Target, the DUF4160 domain-containing protein from Chlorobium (the sequence may be one domain of it): MPTIRELSNGFRFFFFSFDCNEPMHVHVSKGNNICKFWVEPLSLANNHGFASKELNTIYKIIRIESNIIKSYWYEHCGQ
Starting design, a minibinder: HSRREEARRLFRMILEWFPPGMPLTDDDKDEFVRFVEEERSELSEEDKEELRELRDRTYGNPEEFKRGLEELAAQ

Structure prediction before any mutation:
Amino acid sequence: MPTIRELSNGFRFFFFSFDCNEPMHVHVSKGNNICKFWVEPLSLANNHGFASKELNTIYKIIRIESNIIKSYWYEHCGQ
Amino acid sequence: HSRREEARRLFRMILEWFPPGMPLTDDDKDEFVRFVEEERSELSEEDKEELRELRDRTYGNPEEFKRGLEELAAQ
């Protein structure tokens, strides 16, 4: 199973083991919707189902939670 | 009818997670298949069986796994 963590507003973020082979990013889900964001610089990599307004919300959450997301990434990928 | 279309969209999105040349182990494939089975409701039991069969028949061969996902996304 990937590592899964709760984010604000019912969003969840998660990491797969194979993600550690790429630049830092996070997968974000809510219901059946899911997307991927590169963390540095923060940008959308892909999207499945989220509307633009939701993506803007996710972007803001990742920006605010950046230090926590980075710490989870380093824990997951063995830093 | 739309269950399969939803599965195709999921498979297409997932292919973007496996860029060309990315190394994948059989454990990575297992992790991914379990995620789809447990976290995604788009797949019927038939679709899940196809994904498991693809994982199993592509043991040790990540490029064949990716190609099989392309085929599933096209069906």
The structures were modelled, and the direction of every binding change was likewise a computational prediction; no measurement has confirmed either.

The first mutant carried Leu10→Ile, Phe18→Tyr, Asp28→Ser and Glu31→Leu. With these mutations, predicted binding came out weaker than for the baseline, here the starting design. In that baseline, Glu31 on the binder's second helix hydrogen-bonded to the side chain and backbone of target Ser17 and packed against target Met1, Pro2 and Phe16. Binder Phe18, in a loop, and Asp28, on the second helix, both lay against target Phe18, while Leu10 on the first helix only grazed target His48. None of the replacements settled into a dependable modelled position. Leucine cannot hydrogen-bond through its side chain, so the loss at Ser17 probably contributed, but the four changes were not separated. The baseline was kept.

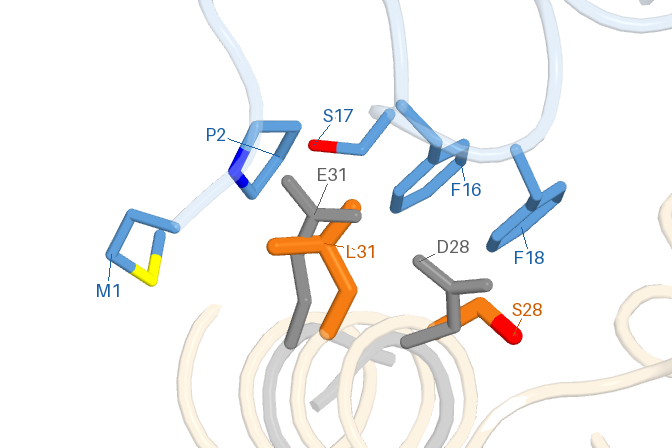
Close-up of Glu31→Leu and Asp28→Ser, laid onto the earlier design's pose, with the old side chains gray, the new ones orange and target Met1, Pro2, Phe16, Ser17 and Phe18 blue. The close-ups each come from a single predicted structure, whose polar contacts are dashed; a bond that most other predictions lack is treated as absent in the text.

The next mutant had a single mutation, Phe35→Glu. Judged against the baseline, its predicted hold on the target was looser. Phe35 sits on the second helix, where its ring packed against target Pro2, Phe14, Phe16 and Ile34. The model gave no reliable placement for the glutamate. A likely reason is that a charged side chain is a poor substitute for an aromatic ring among such greasy neighbors. With nothing else altered, the loss belongs to this position. Phe35 stayed in the baseline.

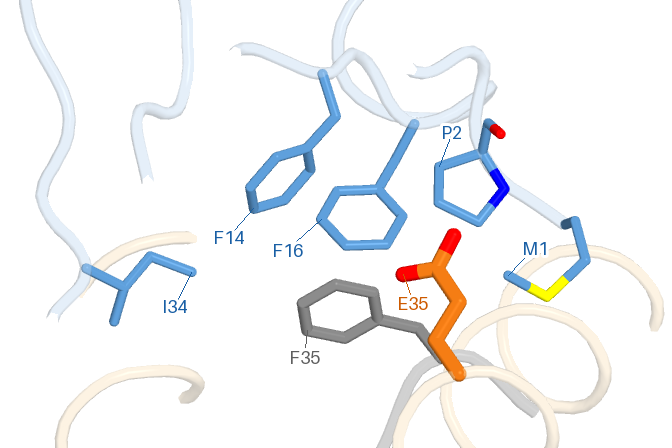
Close-up of Phe35→Glu, laid onto the earlier design's pose, with target Met1, Pro2, Phe14, Phe16 and Ile34.

Glu16→Arg and Glu31→Asp were then made together. The double mutant showed reduced predicted binding to the target. Glu16, on the first helix, had hydrogen-bonded to target Asn46, and Glu31 had held target Ser17 as before. Neither new side chain could be placed with confidence. Aspartate keeps the negative charge of glutamate but is shorter, which may have weakened its reach to Ser17; the arginine at position 16 could equally have done the damage. Both glutamates remained.

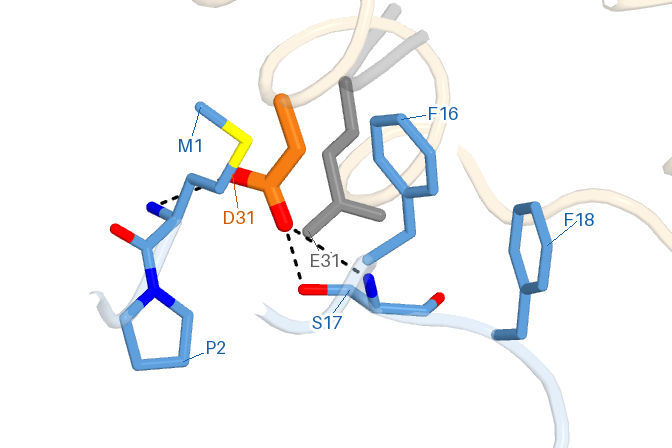
Close-up of Glu31→Asp with target Met1, Pro2, Phe16, Ser17 and Phe18.

Met13→Tyr and Phe18→Trp came next. In this mutant, recognition of the target was predicted to be far better than in the baseline. Met13, on the first helix, had packed on target Ile34 and His48. Tyr13 kept both and added packing on target Asn46 and Asn47, with a hydrogen bond to Asn46. Trp18, in the loop, still packed on target Phe18, and the neighboring binder residue Trp17 now touched that phenylalanine too. Tyrosine offers both a ring and a polar hydroxyl, which plausibly suits this mixed patch, though the pair had not yet been separated. Tyr13 and Trp18 were carried into the new baseline.

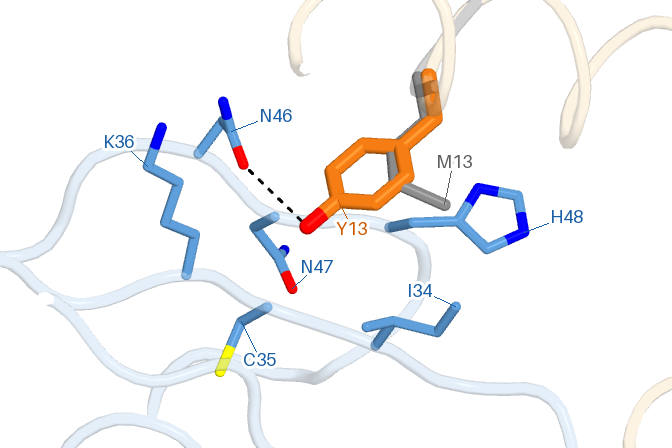
Close-up of Met13→Tyr with target Ile34, Cys35, Lys36, Asn46, Asn47 and His48.

On that baseline, the mutations were Pro19→Gly and Glu42→Asp, both in loops. With them, predicted binding came out far weaker than for the baseline. Pro19 had made only marginal contact with target Glu22, whereas Glu42 packed on target Asn32. The model was unsure of both replacements. Glycine is much more flexible than proline, so a loosened loop is one possible cause, but the contacts do not show it, nor do they clear the aspartate. The baseline was unchanged.

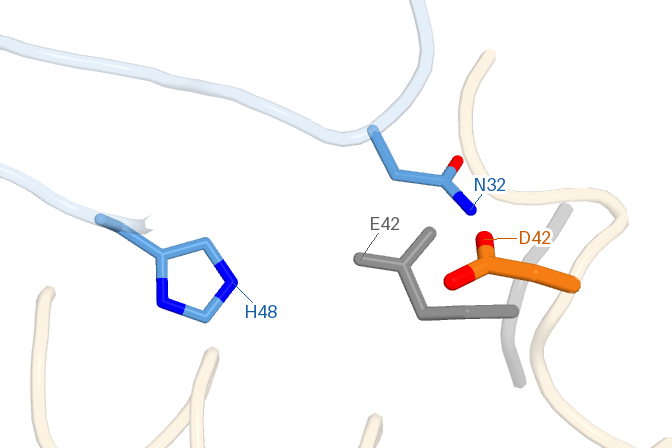
Close-up of Glu42→Asp, laid onto the earlier design's pose, with target Asn32 and His48.

Glu42→Asp appeared again, this time with Lys66→Phe. Judged against the baseline, the mutant's predicted hold was far looser. Glu42 had the same packing on target Asn32 to lose, while Lys66, on the fourth helix, had no steady contact with the target. Neither new residue was confidently placed. The contacts offer no explanation for an effect at position 66, and the pairing leaves the share of each mutation open. Neither was kept.

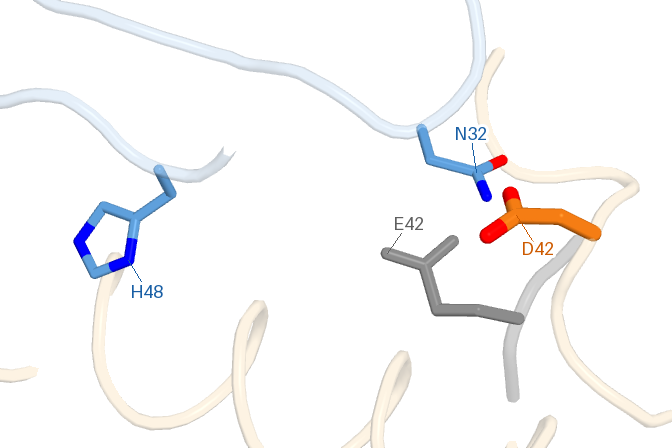
Close-up of Glu42→Asp with target Asn32 and His48.

Leu24→Phe and Arg40→Gln formed the following mutant. It showed far lower predicted binding to the target. Leu24 is a loop residue that packed on target Phe18. Arg40, in another loop, hydrogen-bonded through its side chain to the backbone of target Asn32 and packed on Asn32 and Ile34. The modelled positions of both replacements were unreliable. Glutamine is shorter than arginine and uncharged, which may have cost some of the hold on Asn32, but the bulkier Phe24 was changed at the same time. Leu24 and Arg40 stayed.

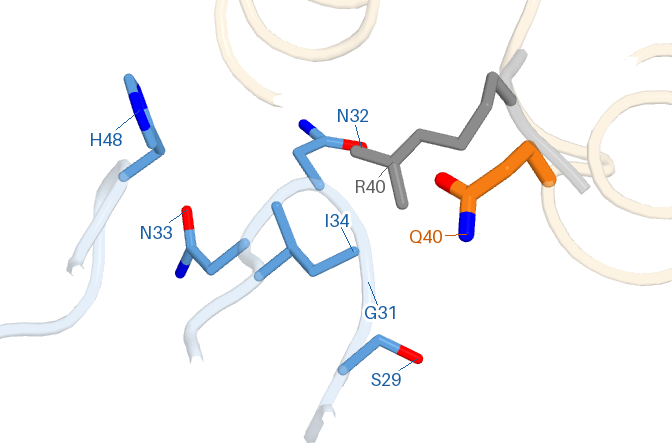
Close-up of Arg40→Gln with target Ser29, Gly31, Asn32, Asn33, Ile34 and His48.

A broader mutant combined Tyr13→Glu, Glu31→Phe, Glu39→Asp and Arg40→Gln. In it, recognition of the target was predicted to be far poorer than in the baseline. The mutations touched Tyr13's contacts with target Ile34, Asn46, Asn47 and His48, Glu31's bonds to Ser17, Glu39's salt bridge with target Arg12, and Arg40's grip on Asn32. No replacement had a trustworthy position. Phenylalanine cannot replace the hydrogen bonds of Glu31, a plausible part of the loss, but no single change can be blamed. The baseline stood.

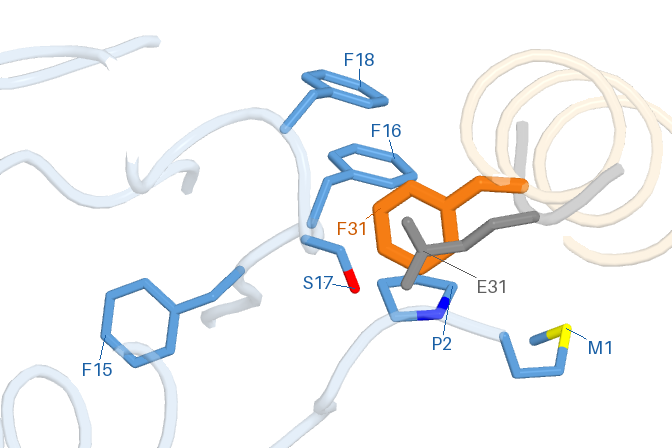
Close-up of Glu31→Phe, laid onto the earlier design's pose, with target Met1, Pro2, Phe15, Phe16, Ser17 and Phe18.

Phe32→Leu was next paired with Arg40→Gln. With both, predicted binding came out far weaker than for the baseline. Phe32, on the second helix, had only light contact with target Phe16 and Phe18, while Arg40 held Asn32 and Ile34. The model could not fix either new side chain. Since Phe32 had little contact to lose, Arg40 looks the likelier source, though this mutant alone could not show it. Both original residues were retained.

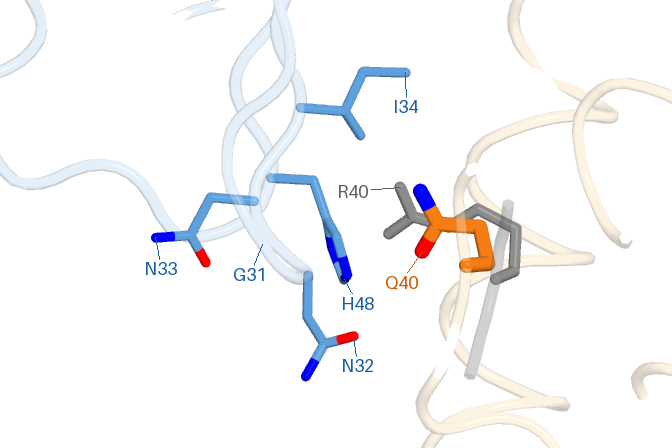
Close-up of Arg40→Gln with target Gly31, Asn32, Asn33, Ile34 and His48.

The mutations Tyr13→Glu, Trp17→Phe, Asp28→Glu and Arg40→Pro were then combined. Judged against the baseline, this mutant's predicted hold was far looser. Besides the contacts of Tyr13 and Arg40, the changes reached Trp17, which packed on target Phe16, Phe18 and His27 from the first helix, and Asp28, which lay against Phe18. None of the new contacts could be read. Proline lacks a side-chain group for hydrogen bonding, so Arg40's bond to Asn32 could not be kept; how much that mattered among four changes is unknown. Nothing was carried forward.

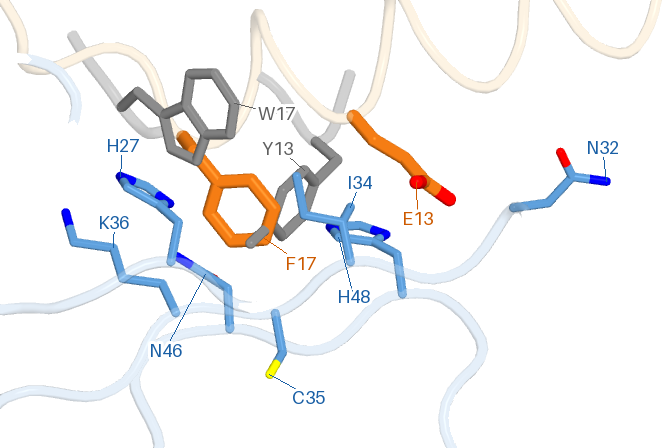
Close-up of Trp17→Phe and Tyr13→Glu with target His27, Asn32, Ile34, Cys35, Lys36, Asn46 and His48.

Another mutant carried Leu10→Gln, Glu31→Gln, Glu38→Arg and Glu39→His. It showed far lower predicted binding to the target. Leu10 had brushed target Ile34 and His48; on the second helix, Glu31 bonded to Ser17, Glu38 packed on Met1, and Glu39 paired with Arg12. All the replacements were left without a clear position. The changes removed negative charge from a stretch of helix that faces target Arg12, a reasonable suspect but not an isolated one. The baseline kept all four residues.

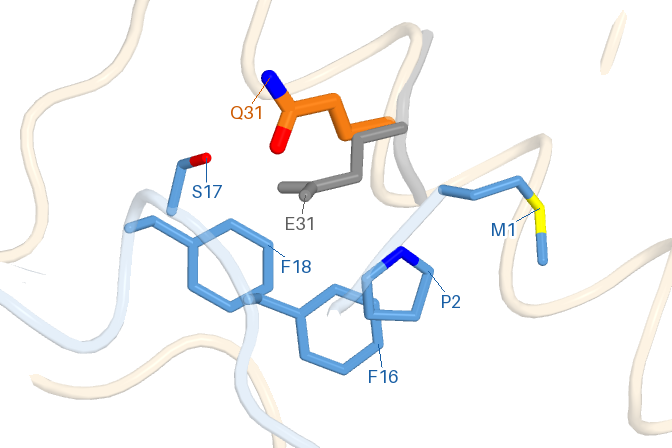
Close-up of Glu31→Gln, laid onto the earlier design's pose, with target Met1, Pro2, Phe16, Ser17 and Phe18.

Arg40→Gln was now made alone. In this mutant, recognition of the target was predicted to be far poorer than in the baseline. Arg40's bond to the backbone of Asn32 and its packing on Asn32 and Ile34 were not replaced by anything the model could place confidently. The loss of length and charge probably explains it. As a single mutation, it showed that this change was costly by itself in this baseline, and so could account for much of the loss in the earlier mutants that contained it. Arg40 stayed.

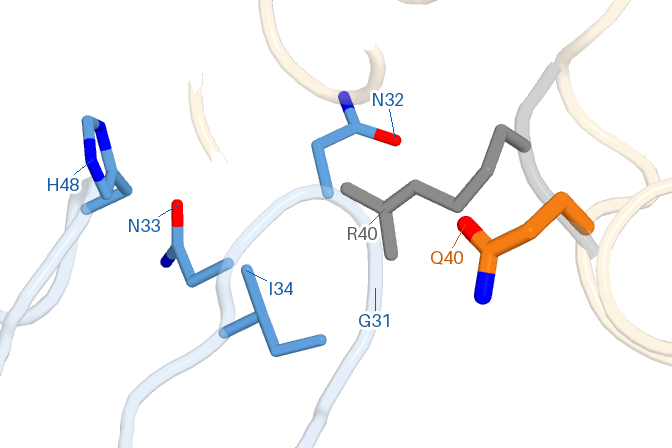
Close-up of Arg40→Gln with target Gly31, Asn32, Asn33, Ile34 and His48.

Trp18→Phe was added to Arg40→Gln. With this pair, predicted binding came out far weaker than for the baseline. This time the contacts could be read. Phe18 still packed on target Phe18, but Gln40 merely skimmed Asn32 and Ile34, without the hydrogen bond Arg40 had made. Elsewhere, Trp17 lost target Phe18, Met22 exchanged Glu22 for Asn21, and Phe35 gained Ile34. The weakened contact at position 40 is the likeliest cause. The baseline kept Trp18 and Arg40.

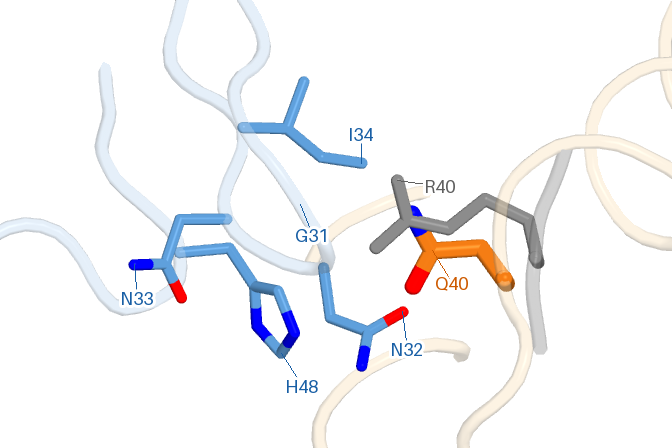
Close-up of Arg40→Gln with target Gly31, Asn32, Asn33, Ile34 and His48.

Leu24→Phe returned, joined by Arg34→Lys. Judged against the baseline, the mutant's predicted hold was far looser. Leu24 had packed on target Phe18, and Arg34, on the second helix, had just reached Met1. Neither replacement was placed reliably. Lysine preserves the positive charge, so the larger ring at position 24 may have been the harder change to fit, but the two were not tested apart. Both were dropped.

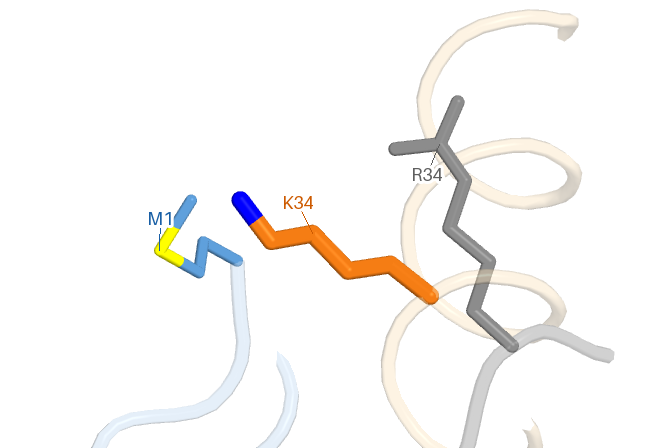
Close-up of Arg34→Lys with target Met1.

Trp18→Phe was then made on its own. The mutant showed improved predicted binding to the target. Phe18 kept its packing on target Phe18; Met22 gained Asn21 but lost Glu22, and Trp17 lost target Phe18. The contacts do not explain the gain, though the smaller ring was evidently enough. Because this restored the starting residue, the new baseline differed from the starting design only by Tyr13. The earlier large gain can therefore be credited to Met13→Tyr, with tryptophan at 18 unnecessary. Phe18 was carried forward.

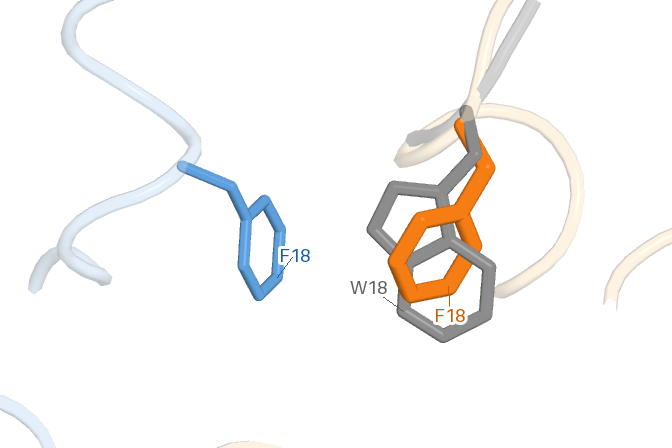
Close-up of Trp18→Phe with target Phe18.

The next mutations were Pro19→Tyr, Met22→His, Pro23→Gln and Arg40→Tyr, all in loops. In this mutant, recognition of the target was predicted to be far poorer than in the baseline. Met22 had packed on target Phe18 and Asn21, Pro23 on Asn21, and Arg40 on Asn32 and Ile34; Pro19 was only near Glu22. The new side chains had no settled positions. Tyrosine lacks arginine's positive charge, which may have hurt at position 40, but the other changes obscure its share. The baseline remained.

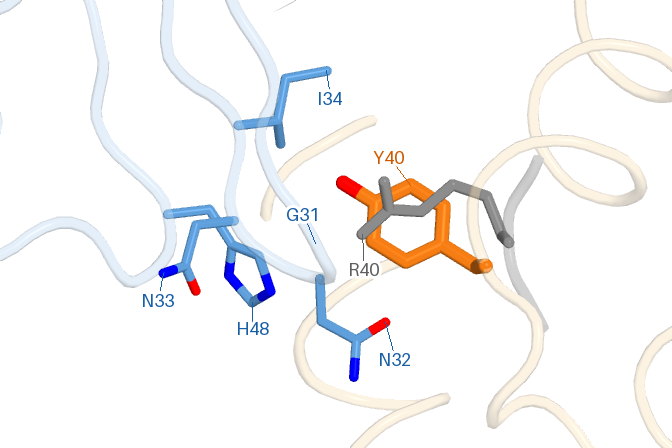
Close-up of Arg40→Tyr with target Gly31, Asn32, Asn33, Ile34 and His48.

Phe18→Trp, Asp28→Tyr, Arg40→Pro and Glu42→Arg were combined next. With them, predicted binding came out far weaker than for the baseline. Phe18 and Asp28 had both packed on target Phe18, while Arg40 and Glu42 had both met Asn32. No new contact was dependable. Trp18 had already proved the lesser choice, and Pro40 again could not make Arg40's side-chain bond, so several causes are plausible. None of the mutations was kept.

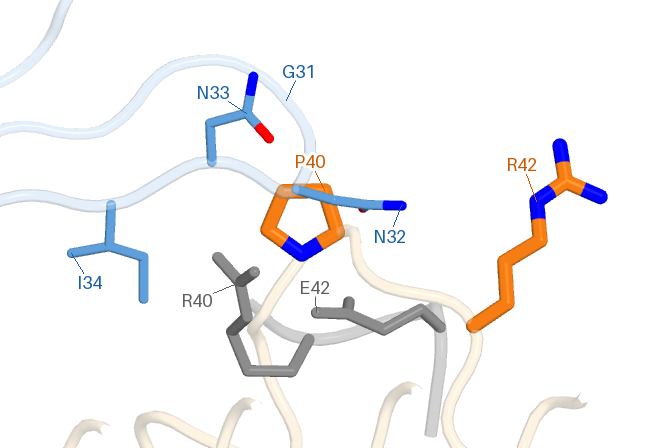
Close-up of Arg40→Pro and Glu42→Arg, laid onto the earlier design's pose, with target Gly31, Asn32, Asn33 and Ile34.

The following mutant joined Phe32→Leu, Phe35→Tyr, Arg40→Gln and Glu42→Asp. Judged against the baseline, its predicted hold was firmer. Tyr35 kept Phe35's packing on target Pro2, Phe14 and Phe16 and added Ile4 and Ile34. Leu32 packed on target Phe18. Gln40 kept only its packing on Asn32, but Asp42 both packed on Asn32 and hydrogen-bonded to it, which may have offset the loss of Arg40's bond. Tyr13 and Glu16 gave up their hydrogen bonds to Asn46. The gain belongs to the set, not to any one member. All four mutations entered the new baseline.

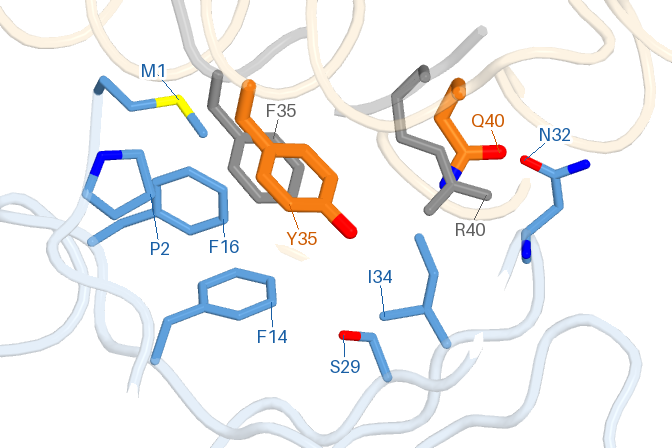
Close-up of Phe35→Tyr and Arg40→Gln with target Met1, Pro2, Phe14, Phe16, Ser29, Asn32 and Ile34.

From there, Asp28→Met, Leu32→Tyr, Glu38→Ser and Glu39→Met were made on the second helix. The mutant showed far lower predicted binding to the target. Asp28 and Leu32 had packed on target Phe18, Glu38 on Met1, and Glu39 on Met1 and Ile4 while holding its salt bridge with Arg12. The replacements could not be placed with confidence. Methionine has no charge to pair with Arg12, a probable part of the loss, though not a separable one. The baseline was left as it was.

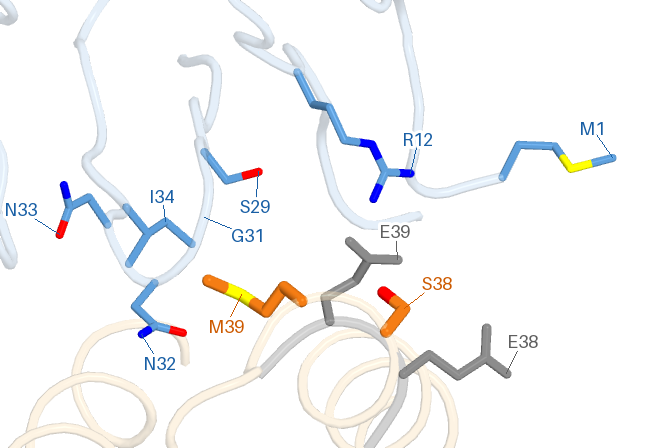
Close-up of Glu39→Met and Glu38→Ser with target Met1, Arg12, Ser29, Gly31, Asn32, Asn33 and Ile34.

The best design overall was therefore the one carrying Met13→Tyr, Phe32→Leu, Phe35→Tyr, Arg40→Gln and Glu42→Asp, predicted to bind far better than the starting design: HSRREEARRLFRYILEWFPPGMPLTDDDKDELVRYVEEEQSDLSEEDKEELRELRDRTYGNPEEFKRGLEELAAQ

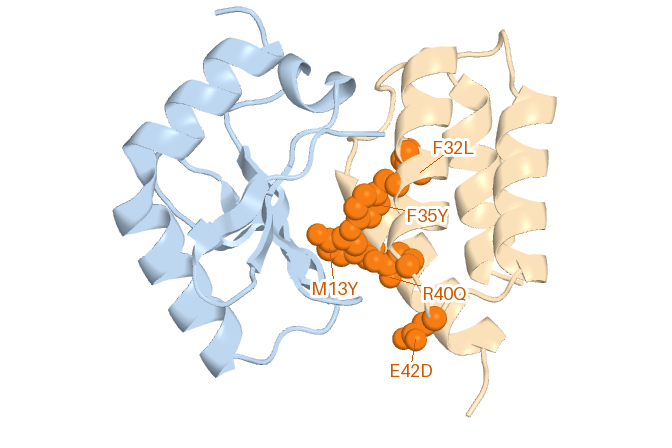
The whole final complex, with the target pale blue, the binder pale orange and the side chains that differ from the starting design as orange spheres.

The predictions favor a binder that covers the target's greasy surface with rings and compact hydrophobic side chains, and meets its polar edges with matching groups. Position 13 favors tyrosine, which packs on target Ile34, Asn46, Asn47 and His48. Position 35 needs an aromatic ring against Pro2, Phe14, Phe16 and Ile34: phenylalanine served, tyrosine served within a successful set, and glutamate alone was harmful. At position 18, phenylalanine is preferred to tryptophan against target Phe18. Trp17, Met22, Leu24 and Leu32 also line this greasy area, and their replacements lost only in combinations, so keeping them is sensible but less firmly supported.

Glutamates at 31 and 39 are best kept, to hold Ser17 and Arg12 respectively. Every replacement tried there accompanied a loss, but always alongside other changes. Around Asn32, positions 40 to 42 work as a group. Glutamine at 40 was costly alone, yet was accepted together with Leu32, Tyr35 and Asp42; aspartate at 42 likewise failed in some company and succeeded in that set. The things to avoid are a charge at position 35, the loss of Arg40 without compensating changes, and, more tentatively, the removal of the acidic side chains facing Ser17 and Arg12.